Designing a nanobody against a DUF2145 domain-containing protein from Xylella fastidiosa

The site on this Xylella fastidiosa protein poses a problem of mixed chemistry. Aliphatic side chains and a tryptophan lie among charged and polar groups, so a binder must cover nonpolar surface without leaving buried polar atoms unpaired. Our binder is a nanobody of 116 residues. All structures and binding effects here are inferred by computation, and none has been observed in an experiment.

Target sequence: MDYANYLLIKVRGFVSRYGLRHSHVAFVVREADGQWRVRHLLNHCKSRASELYREGLANFIGETAQTGDLRLGVLAPSLQQRLYPLLTTQNGLMQRLHEPRYSAVAYPFTTGYQNSNQWVLEIIAAALAAADGPMPDNRNKVQAWLRKAHYKPSSLHLSLGQRFGARFTVTNATTTDHPWGERISGNYSVVTVESIFNFLLERGVLIGDQSIAHQPPPSSSNSGASP

Starting nanobody: QVQLQESGGGLVQPGGSLRLSCAASGDISSFLLMGWYRQSPGKQRELVATIFSNGSTLHVYSVKGRFTISRENAKNAWYLQMNSLKPEDTGVYYCHASHKSGGDSWGQGTQVTVSS

Co-folded model of the target and the binder:
């Protein structure tokens, strides 16, 4: 059990048709069979529901290399030790902290919706809270702990056109879980990769990070025939 | 199984340098990643640096800018250049590798001591 549980980030430089930036975070865990596995929440394109996924690291990297850069975060050993049993136990806290109702802009402090970054933050927060008390076992308790720990979400601005576009409300983004003041101002609190990394840095539990560039095919095409 | 052996540890004054070497008994092109860990007295073993099969490197913040991981595929070896050493760098340093097919290899460790 001497491995780091990495915080693996799929960084995408695209903007949805509603003007939303997307980035995804996942756990990378070395499981007992010696294989590296990725644990993350994905939204199905045909539904407003999300599922929890377990896939091989090589498969995840291959998909990311086609669509964007990869960023790896290294968690402190004490946090890794608390996360490992959470990430390797079936029908446990990962499932209890999962809300299938997906919103790309889910409000960090309600339980009606959830996005992939928020699910990762909530699992990490449960592990952090367990250092100083009983492990929170539902999303309300985890979110209460995040407030006490001074987690600071990112602010995402949405114009009126973005908020009222018909496809915005039908597919995978909902703003009605946000406080009235945010809906009036158009400045929405959301969980982002940056807000997670900043929180982990402030708590001293992110001990390294590195961007890993897209890996091009081997350069054999440049070797050419030599006489 | 591939065996790993560290060398290059020792006693050094603050501000000094050391270069650790890890020699593998087999072809390191079969590794997904290669790295260095350390264990300070009374602490858990912690990651120091990693080099991935594609050549990308990662250094933890406490050593970034002072330590550099590198590899030589032809010699089945990788290295940790440690500059500007501090007393908090004291510990046993272990080399580590993870196979692309799964499984890990660890060295036996080499002591690094930084003291005046």
């Amino acid at each position: 059990m001497d491995y780091a549980n990495y915080l693996l980030i799929k960084v995408r430089g695209f903007v949805s048709r509603y003007g939303l930036r997307h980035s995804h975070v996942a756990f990378v865990v070395r499981e007992a069979d010696g294989q590296w596995r990725v644990r993350h929440l994905l939204n199905h394109c045909k539904s407003r529901a999300s599922e929890l996924y377990r896939e091989g690291l090589a498969n995840f990297i291959g998909e990311t290399a086609q669509t964007g850069d990869l960023r790896l975060g290294v968690l402190a050993p004490s946090l890794q030790q608390r996360l490992y049993p959470l990430l390797t136990t079936q029908n446990g806290l990962m499932q209890r902290l999962h809300e299938p109702r997906y919103s790309a802009v889910a409000y960090p402090f309600t339980t009606g919706y959830q996005n992939s970054n928020q699910w990762v933050l909530e699992i990490i927060a449960a592990a952090l809270a367990a250092a100083d008390g009983p492990m929170p076992d539902n999303r309300n308790k985890v979110q209460a702990w995040l407030r006490k720990a001074h987690y600071k979400p990112s602010s995402l601005h949405l114009s009126l056109g973005q908020r009222f576009g018909a496809r915005f409300t039908v597919t995978n983004a909902t703003t009605t879980d946000h406080p009235w003041g945010e809906r009036i101002s158009g400045n929405y609190s959301v969980v982002t990769v940056e807000s997670i990394f900043n929180f982990l840095l402030e708590r001293g539990v992110l001990i390294g990070d590195q961007s890993i560039a897209h890996q091009p095919p081997p350069s054999s095409s440049n070797s050419g025939a030599s006489p | 199984q591939v065996q790993l052996q560290e060398s290059g540890g020792g006693l050094v004054q603050p501000g000094g340098s050391l270069r650790l070497s890890c020699a593998a008994s087999g072809d390191i092109s079969s590794f997904l990643l290669m790295g260095w860990y350390r264990q300070s007295p009374g602490k858990q073993r912690e990651l120091v640096a990693t080099i991935f099969s594609n050549g990308s490197t990662l250094h933890v913040y406490s050593v970034k800018g002072r330590f550099t991981i590198s590899r030589e595929n032809a010699k089945n070896a990788w290295y940790l250049q440690m500059n500007s050493l501090k007393p908090e760098d004291t510990g046993v340093y272990y080399c580590h590798a993870s196979h692309k097919s799964g499984g890990d290899s660890w060295g036996q460790g080499t002591q690094v001591t930084v003291s005046s």

Residues are numbered sequentially along each chain, not by an antibody scheme. In the starting model, the binder's CDR1 meets target W36, its CDR2 lies over target L72, V74 and I212, and its CDR3 reaches target R30 and G34 to W36. Framework residue Y61 of the binder lies against the target strand around I207. Each candidate is compared with the current lead, which at first is the starting design.

Candidate 1. S56K replaces a CDR2 serine that rests against target I212. The variant should bind far less tightly than the current lead. The model cannot place it reliably on the target, perhaps because a long, charged lysine is a poor neighbor for isoleucine.

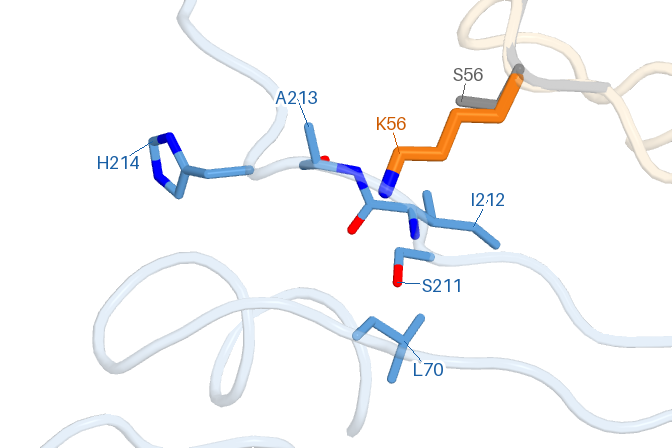
S56K overlaid on the earlier pose near target S211, I212 and A213, with the old side chain gray, the new one orange and target residues blue. Here and below, any dashes link polar atoms that lie close in one sampled model; only those that persist from model to model count as bonds in the text.

Candidate 2. T57W changes a CDR2 threonine that only grazes target Q210. Against the target, the variant performs much worse than the current lead in the prediction, and its position is uncertain. So faint a contact does not explain this, though the bulky indole may disturb the loop itself.

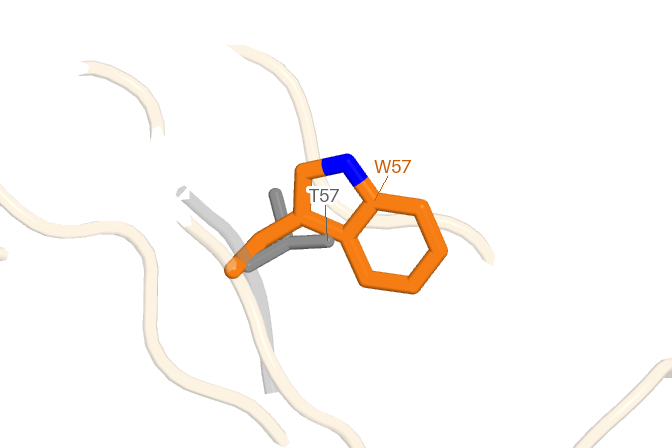
T57W overlaid on the earlier pose, with no target residue close enough to be drawn.

Candidate 3. F52Y adds a hydroxyl to the CDR2 ring that sits against target L72 and I212. The change is predicted to hurt binding badly, and no dependable pose emerges. A hydroxyl among aliphatic side chains would probably give up its water without finding a new partner.

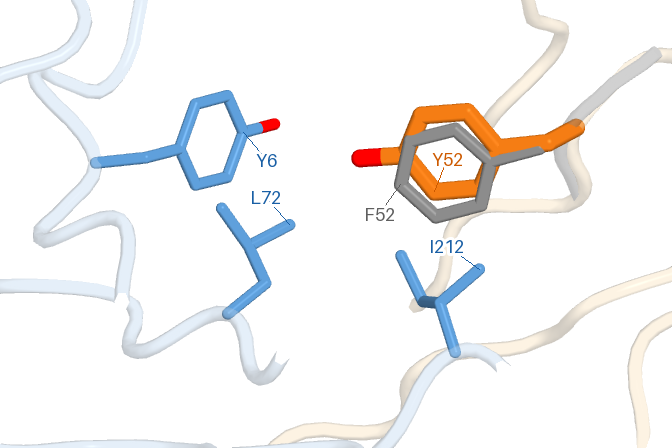
F52Y overlaid on the earlier pose, with target Y6, L72 and I212.

Candidate 4. L58E alters a CDR2 leucine in contact with target L72, V74 and Q210. I'd call it a heavy loser for predicted binding. The model finds no convincing complex, plausibly because a carboxylate is costly to bury against leucine and valine, especially with target D209 nearby.

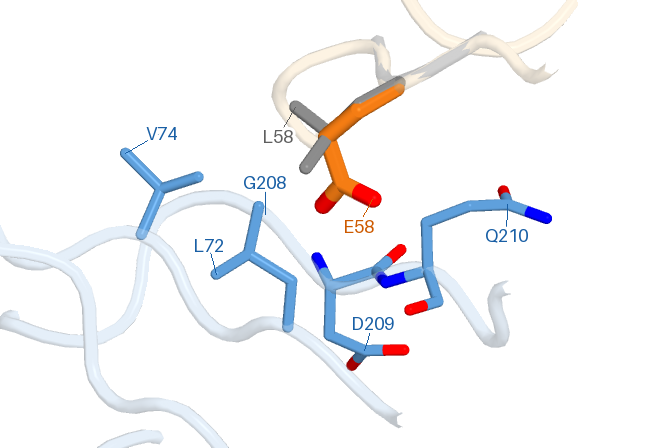
L58E overlaid on the earlier pose, with target L72, V74, D209 and Q210.

Candidate 5. L33N changes a CDR1 leucine that leans on target W36. This variant is a much weaker binder than the current lead, by computation, and has no well-defined placement. Asparagine is similar in size to leucine, so its polarity is the likelier problem, either beside the indole or within the nanobody's own fold.

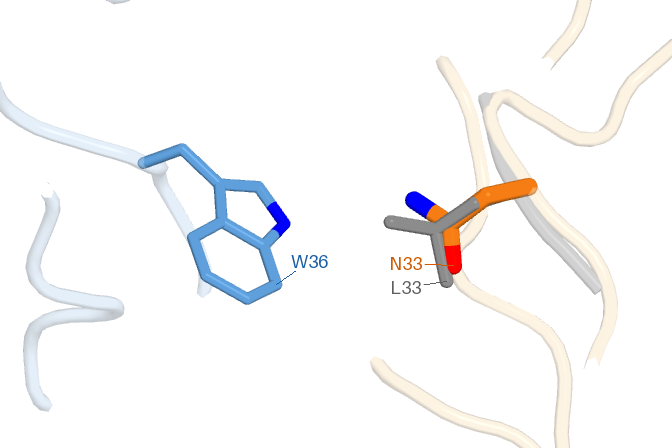
L33N overlaid on the earlier pose, with target W36.

Candidate 6. S98F replaces the CDR3 serine that hydrogen-bonds to target W36. The variant should bind much less tightly than the current lead, and the model cannot settle on a pose. Stacking two aromatic rings can be favorable, but there may be no room for a phenyl group here.

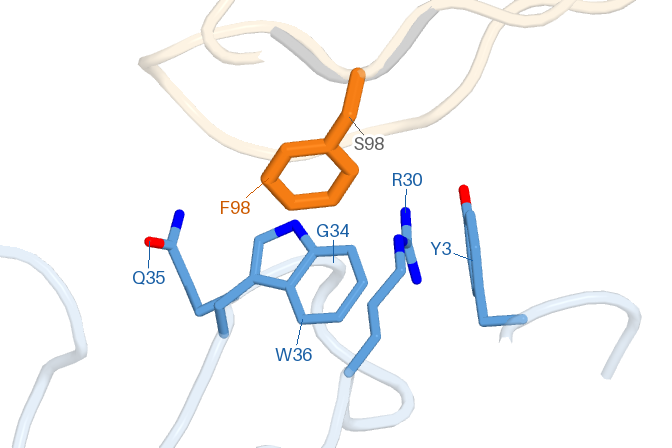
S98F overlaid on the earlier pose, with target R30, Q35 and W36.

Candidate 7. F52W enlarges the binder ring that touches target L72 and I212. In the calculation, it performs far worse against the target than the current lead. No trustworthy arrangement results. Tryptophan, like tyrosine, adds both bulk and a polar group, and either could spoil a close nonpolar fit.

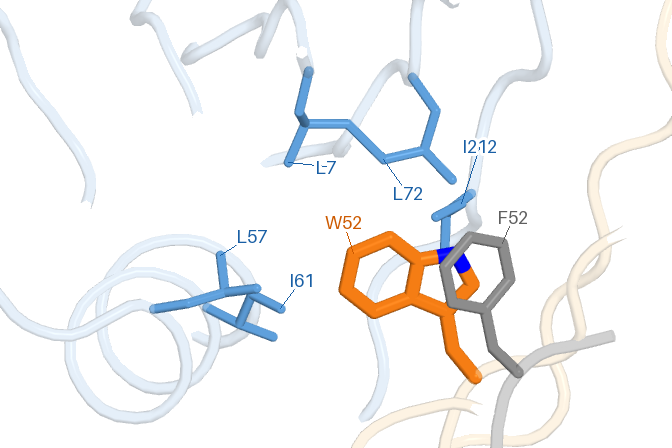
F52W with target L57, I61, L72 and I212.

Candidate 8. S98K puts lysine in place of the binder serine that bonds to target W36. The change is expected to hurt binding severely, and the binder's location becomes uncertain. Lysine may be too long for the space, and it brings positive charge near target R30.

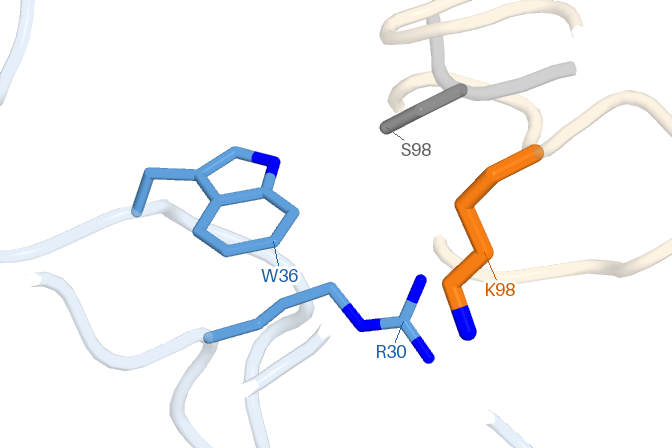
S98K with target R30 and W36.

Candidate 9. F52S exchanges the binder's ring against target L72 and I212 for a small polar side chain. I'd call it a loser by a wide predicted margin, with no credible pose. Serine presumably leaves the patch uncovered. Together, the three substitutions suggest that this spot needs both the size and the nonpolar character of phenylalanine.

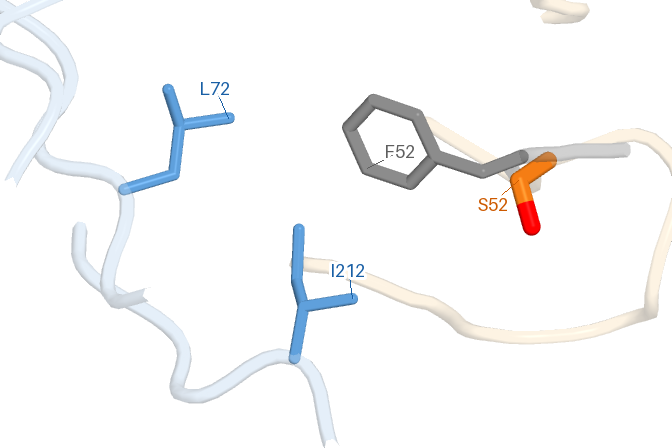
F52S overlaid on the earlier pose, with target L72 and I212.

Candidate 10. N54D turns an amide into a carboxylate where CDR2 touches target Q215. The variant is predicted to be a far weaker binder than the current lead, and it is not placed with any certainty. The shape hardly changes, so the added charge or the lost hydrogen-bond donor may be responsible, though the contact alone does not explain the result.

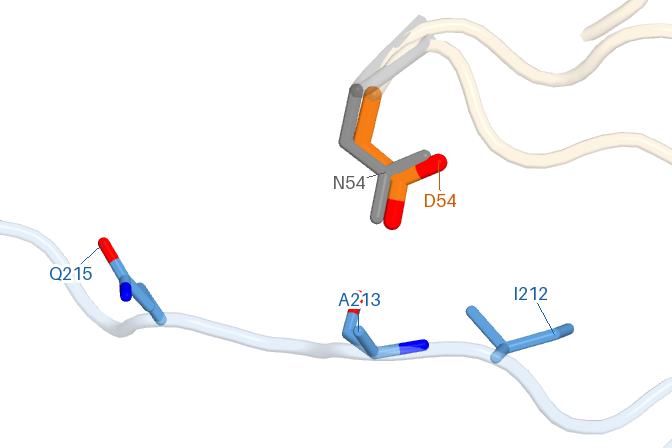
N54D with target I212, A213 and Q215.

Candidate 11. S98G removes the binder side chain that hydrogen-bonds to target W36. The variant should bind far less tightly than the current lead. Again the complex is poorly defined. Glycine offers the indole no side chain to touch and may loosen CDR3, so simply making room is apparently not enough.

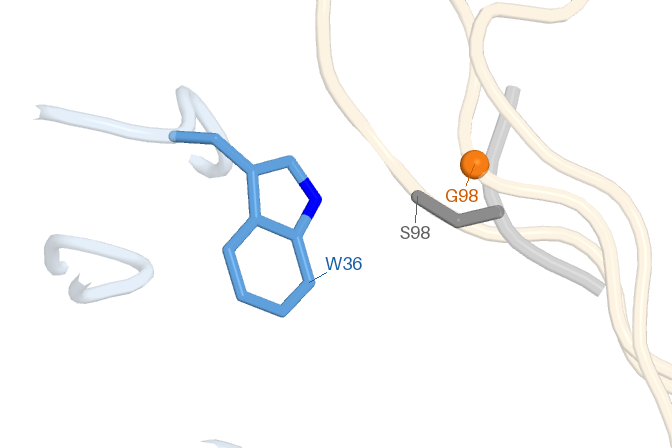
S98G with target W36.

Candidate 12. L32I moves the branch point of a CDR1 side chain that lies against target W36. Against the target, the variant performs far better than the current lead in the prediction, and it is carried forward as the new lead. I32 now contacts L57 and A58 on a target helix in place of W36. Binder N54 gains contact with target I61, and binder K64 forms a salt bridge with target D209, while the hydrogen bond from binder Q44 to target Q81 is lost. The β-branched isoleucine probably suits the nonpolar helix surface, although the other adjustments may share in the gain.

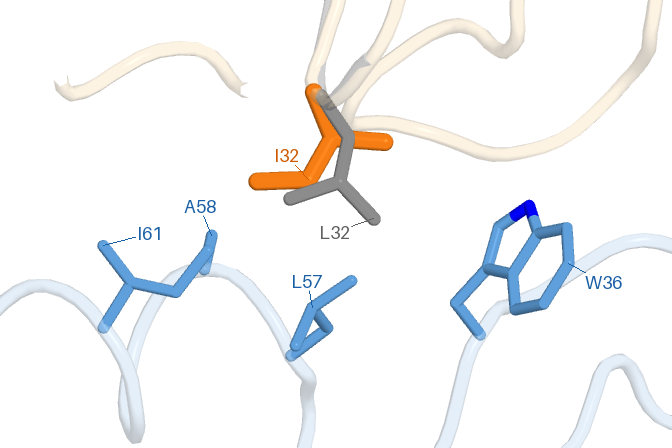
L32I, with the old binder overlaid on the new pose, near target W36, L57, A58 and I61.

Candidate 13. G102N, made on the L32I lead, adds a side chain to a CDR3 glycine that just brushes target G34 and Q35. The change is predicted to hurt binding greatly. The binder shifts, and N102 makes no lasting contact with the target. Binder F52 and N54 both leave target I61, and the salt bridge from binder K64 to target D209 breaks. The loop may depend on backbone angles or a close approach that glycine allows most easily.

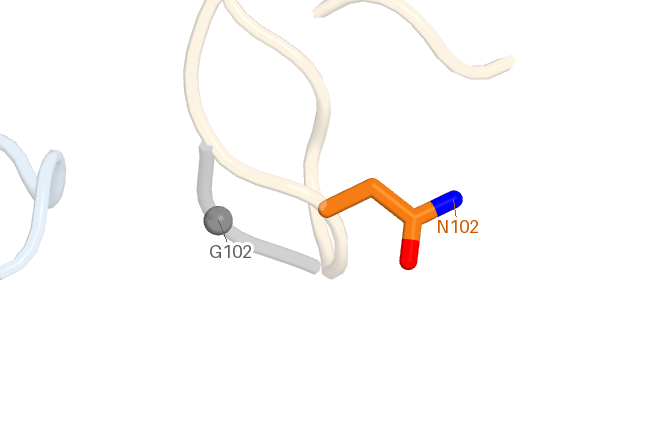
G102N, with the old binder overlaid on the new pose and no target residue close enough to be drawn.

Candidate 14. S98V, also made on the L32I lead, replaces the serine that both touches and hydrogen-bonds to target W36. I'd call it a winner for predicted binding, and it joins L32I in the current lead. V98 keeps the contact with W36 without the hydrogen bond, and the pose shifts. Binder Y37 now hydrogen-bonds to target N5, binder Q44 meets target P77, and binder F52 regains target I212. Binder L33 leaves target W36, and binder F52 and N54 leave target I61. A compact side chain seems to suit position 98, with valine covering the indole where glycine offers too little and phenylalanine or lysine too much. Those three were tested without L32I, however, so the comparison is imperfect.

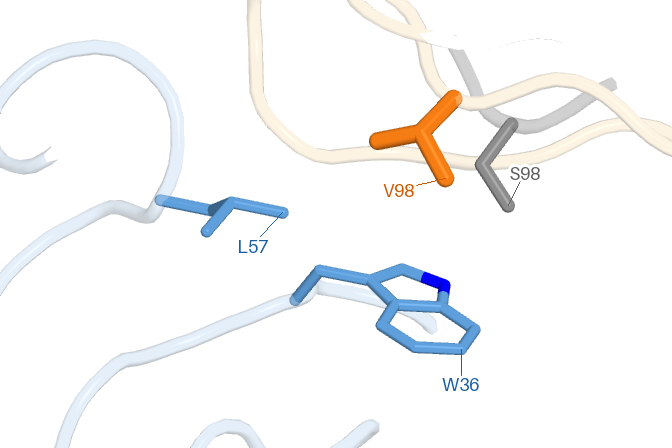
S98V with target W36 and L57.

Candidate 15. L58F, made on the L32I+S98V lead, puts a ring in place of the leucine touching target L72, V74 and Q210. The variant is about equal to the current lead in predicted binding and is not kept. F58 retains those contacts and also reaches target G208 and D209. Binder F52 picks up target I61, and the backbone of binder T57 hydrogen-bonds to target Q210. Binder Y37 switches its hydrogen bond from target N5 to Y6, and binder L47 loses target V74. Gains and losses may cancel, so broader contact need not mean tighter predicted binding.

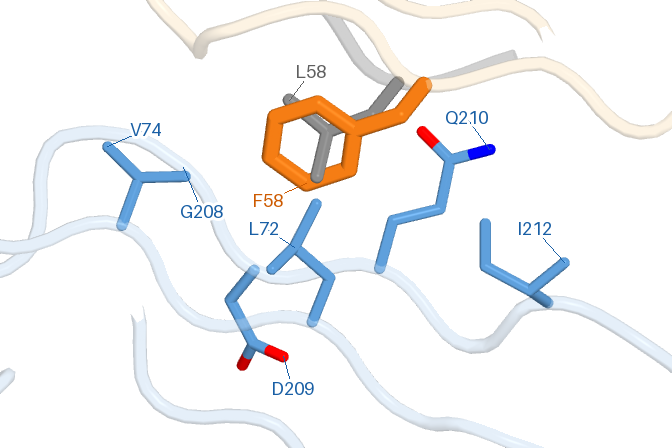
L58F with target L72, V74, G208, D209 and Q210.

The best design overall is L32I+S98V. It is predicted to bind far better than the starting nanobody, and its interface is modelled with confidence.

Final nanobody: QVQLQESGGGLVQPGGSLRLSCAASGDISSFILMGWYRQSPGKQRELVATIFSNGSTLHVYSVKGRFTISRENAKNAWYLQMNSLKPEDTGVYYCHAVHKSGGDSWGQGTQVTVSS

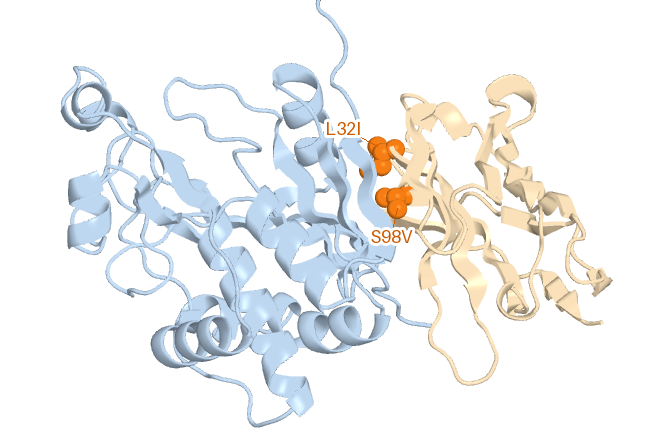
The whole final complex, with the target pale blue, the binder pale orange and the side chains changed by L32I+S98V as orange spheres.

The predictions favor closely fitted nonpolar side chains on this target. On the binder, that means isoleucine at 32 against target L57 and A58, compact valine at 98 against target W36, and phenylalanine at 52 against target L72 and I212. Position 58, over target L72 and V74, accepts either leucine or phenylalanine.

Polar contacts also support the final model, although the residues making most of them were never varied. Binder D104 forms a salt bridge with target R30 and a hydrogen bond with W36. Binder Y37 and Q44 hydrogen-bond to target N5 and Q81, respectively. Backbone hydrogen bonds join binder Y61 to target I207 and binder G102 to target W36.

The predictions argue against lysine at binder positions 56 and 98, acidic residues at 54 and 58, and asparagine at 33 and 102. They also disfavor tryptophan at 57, phenylalanine or glycine at 98, and tyrosine, tryptophan or serine at 52. What they favor is a modest refinement of nonpolar shape at 32 and 98, with CDR2 and the glycine at 102 left as they are.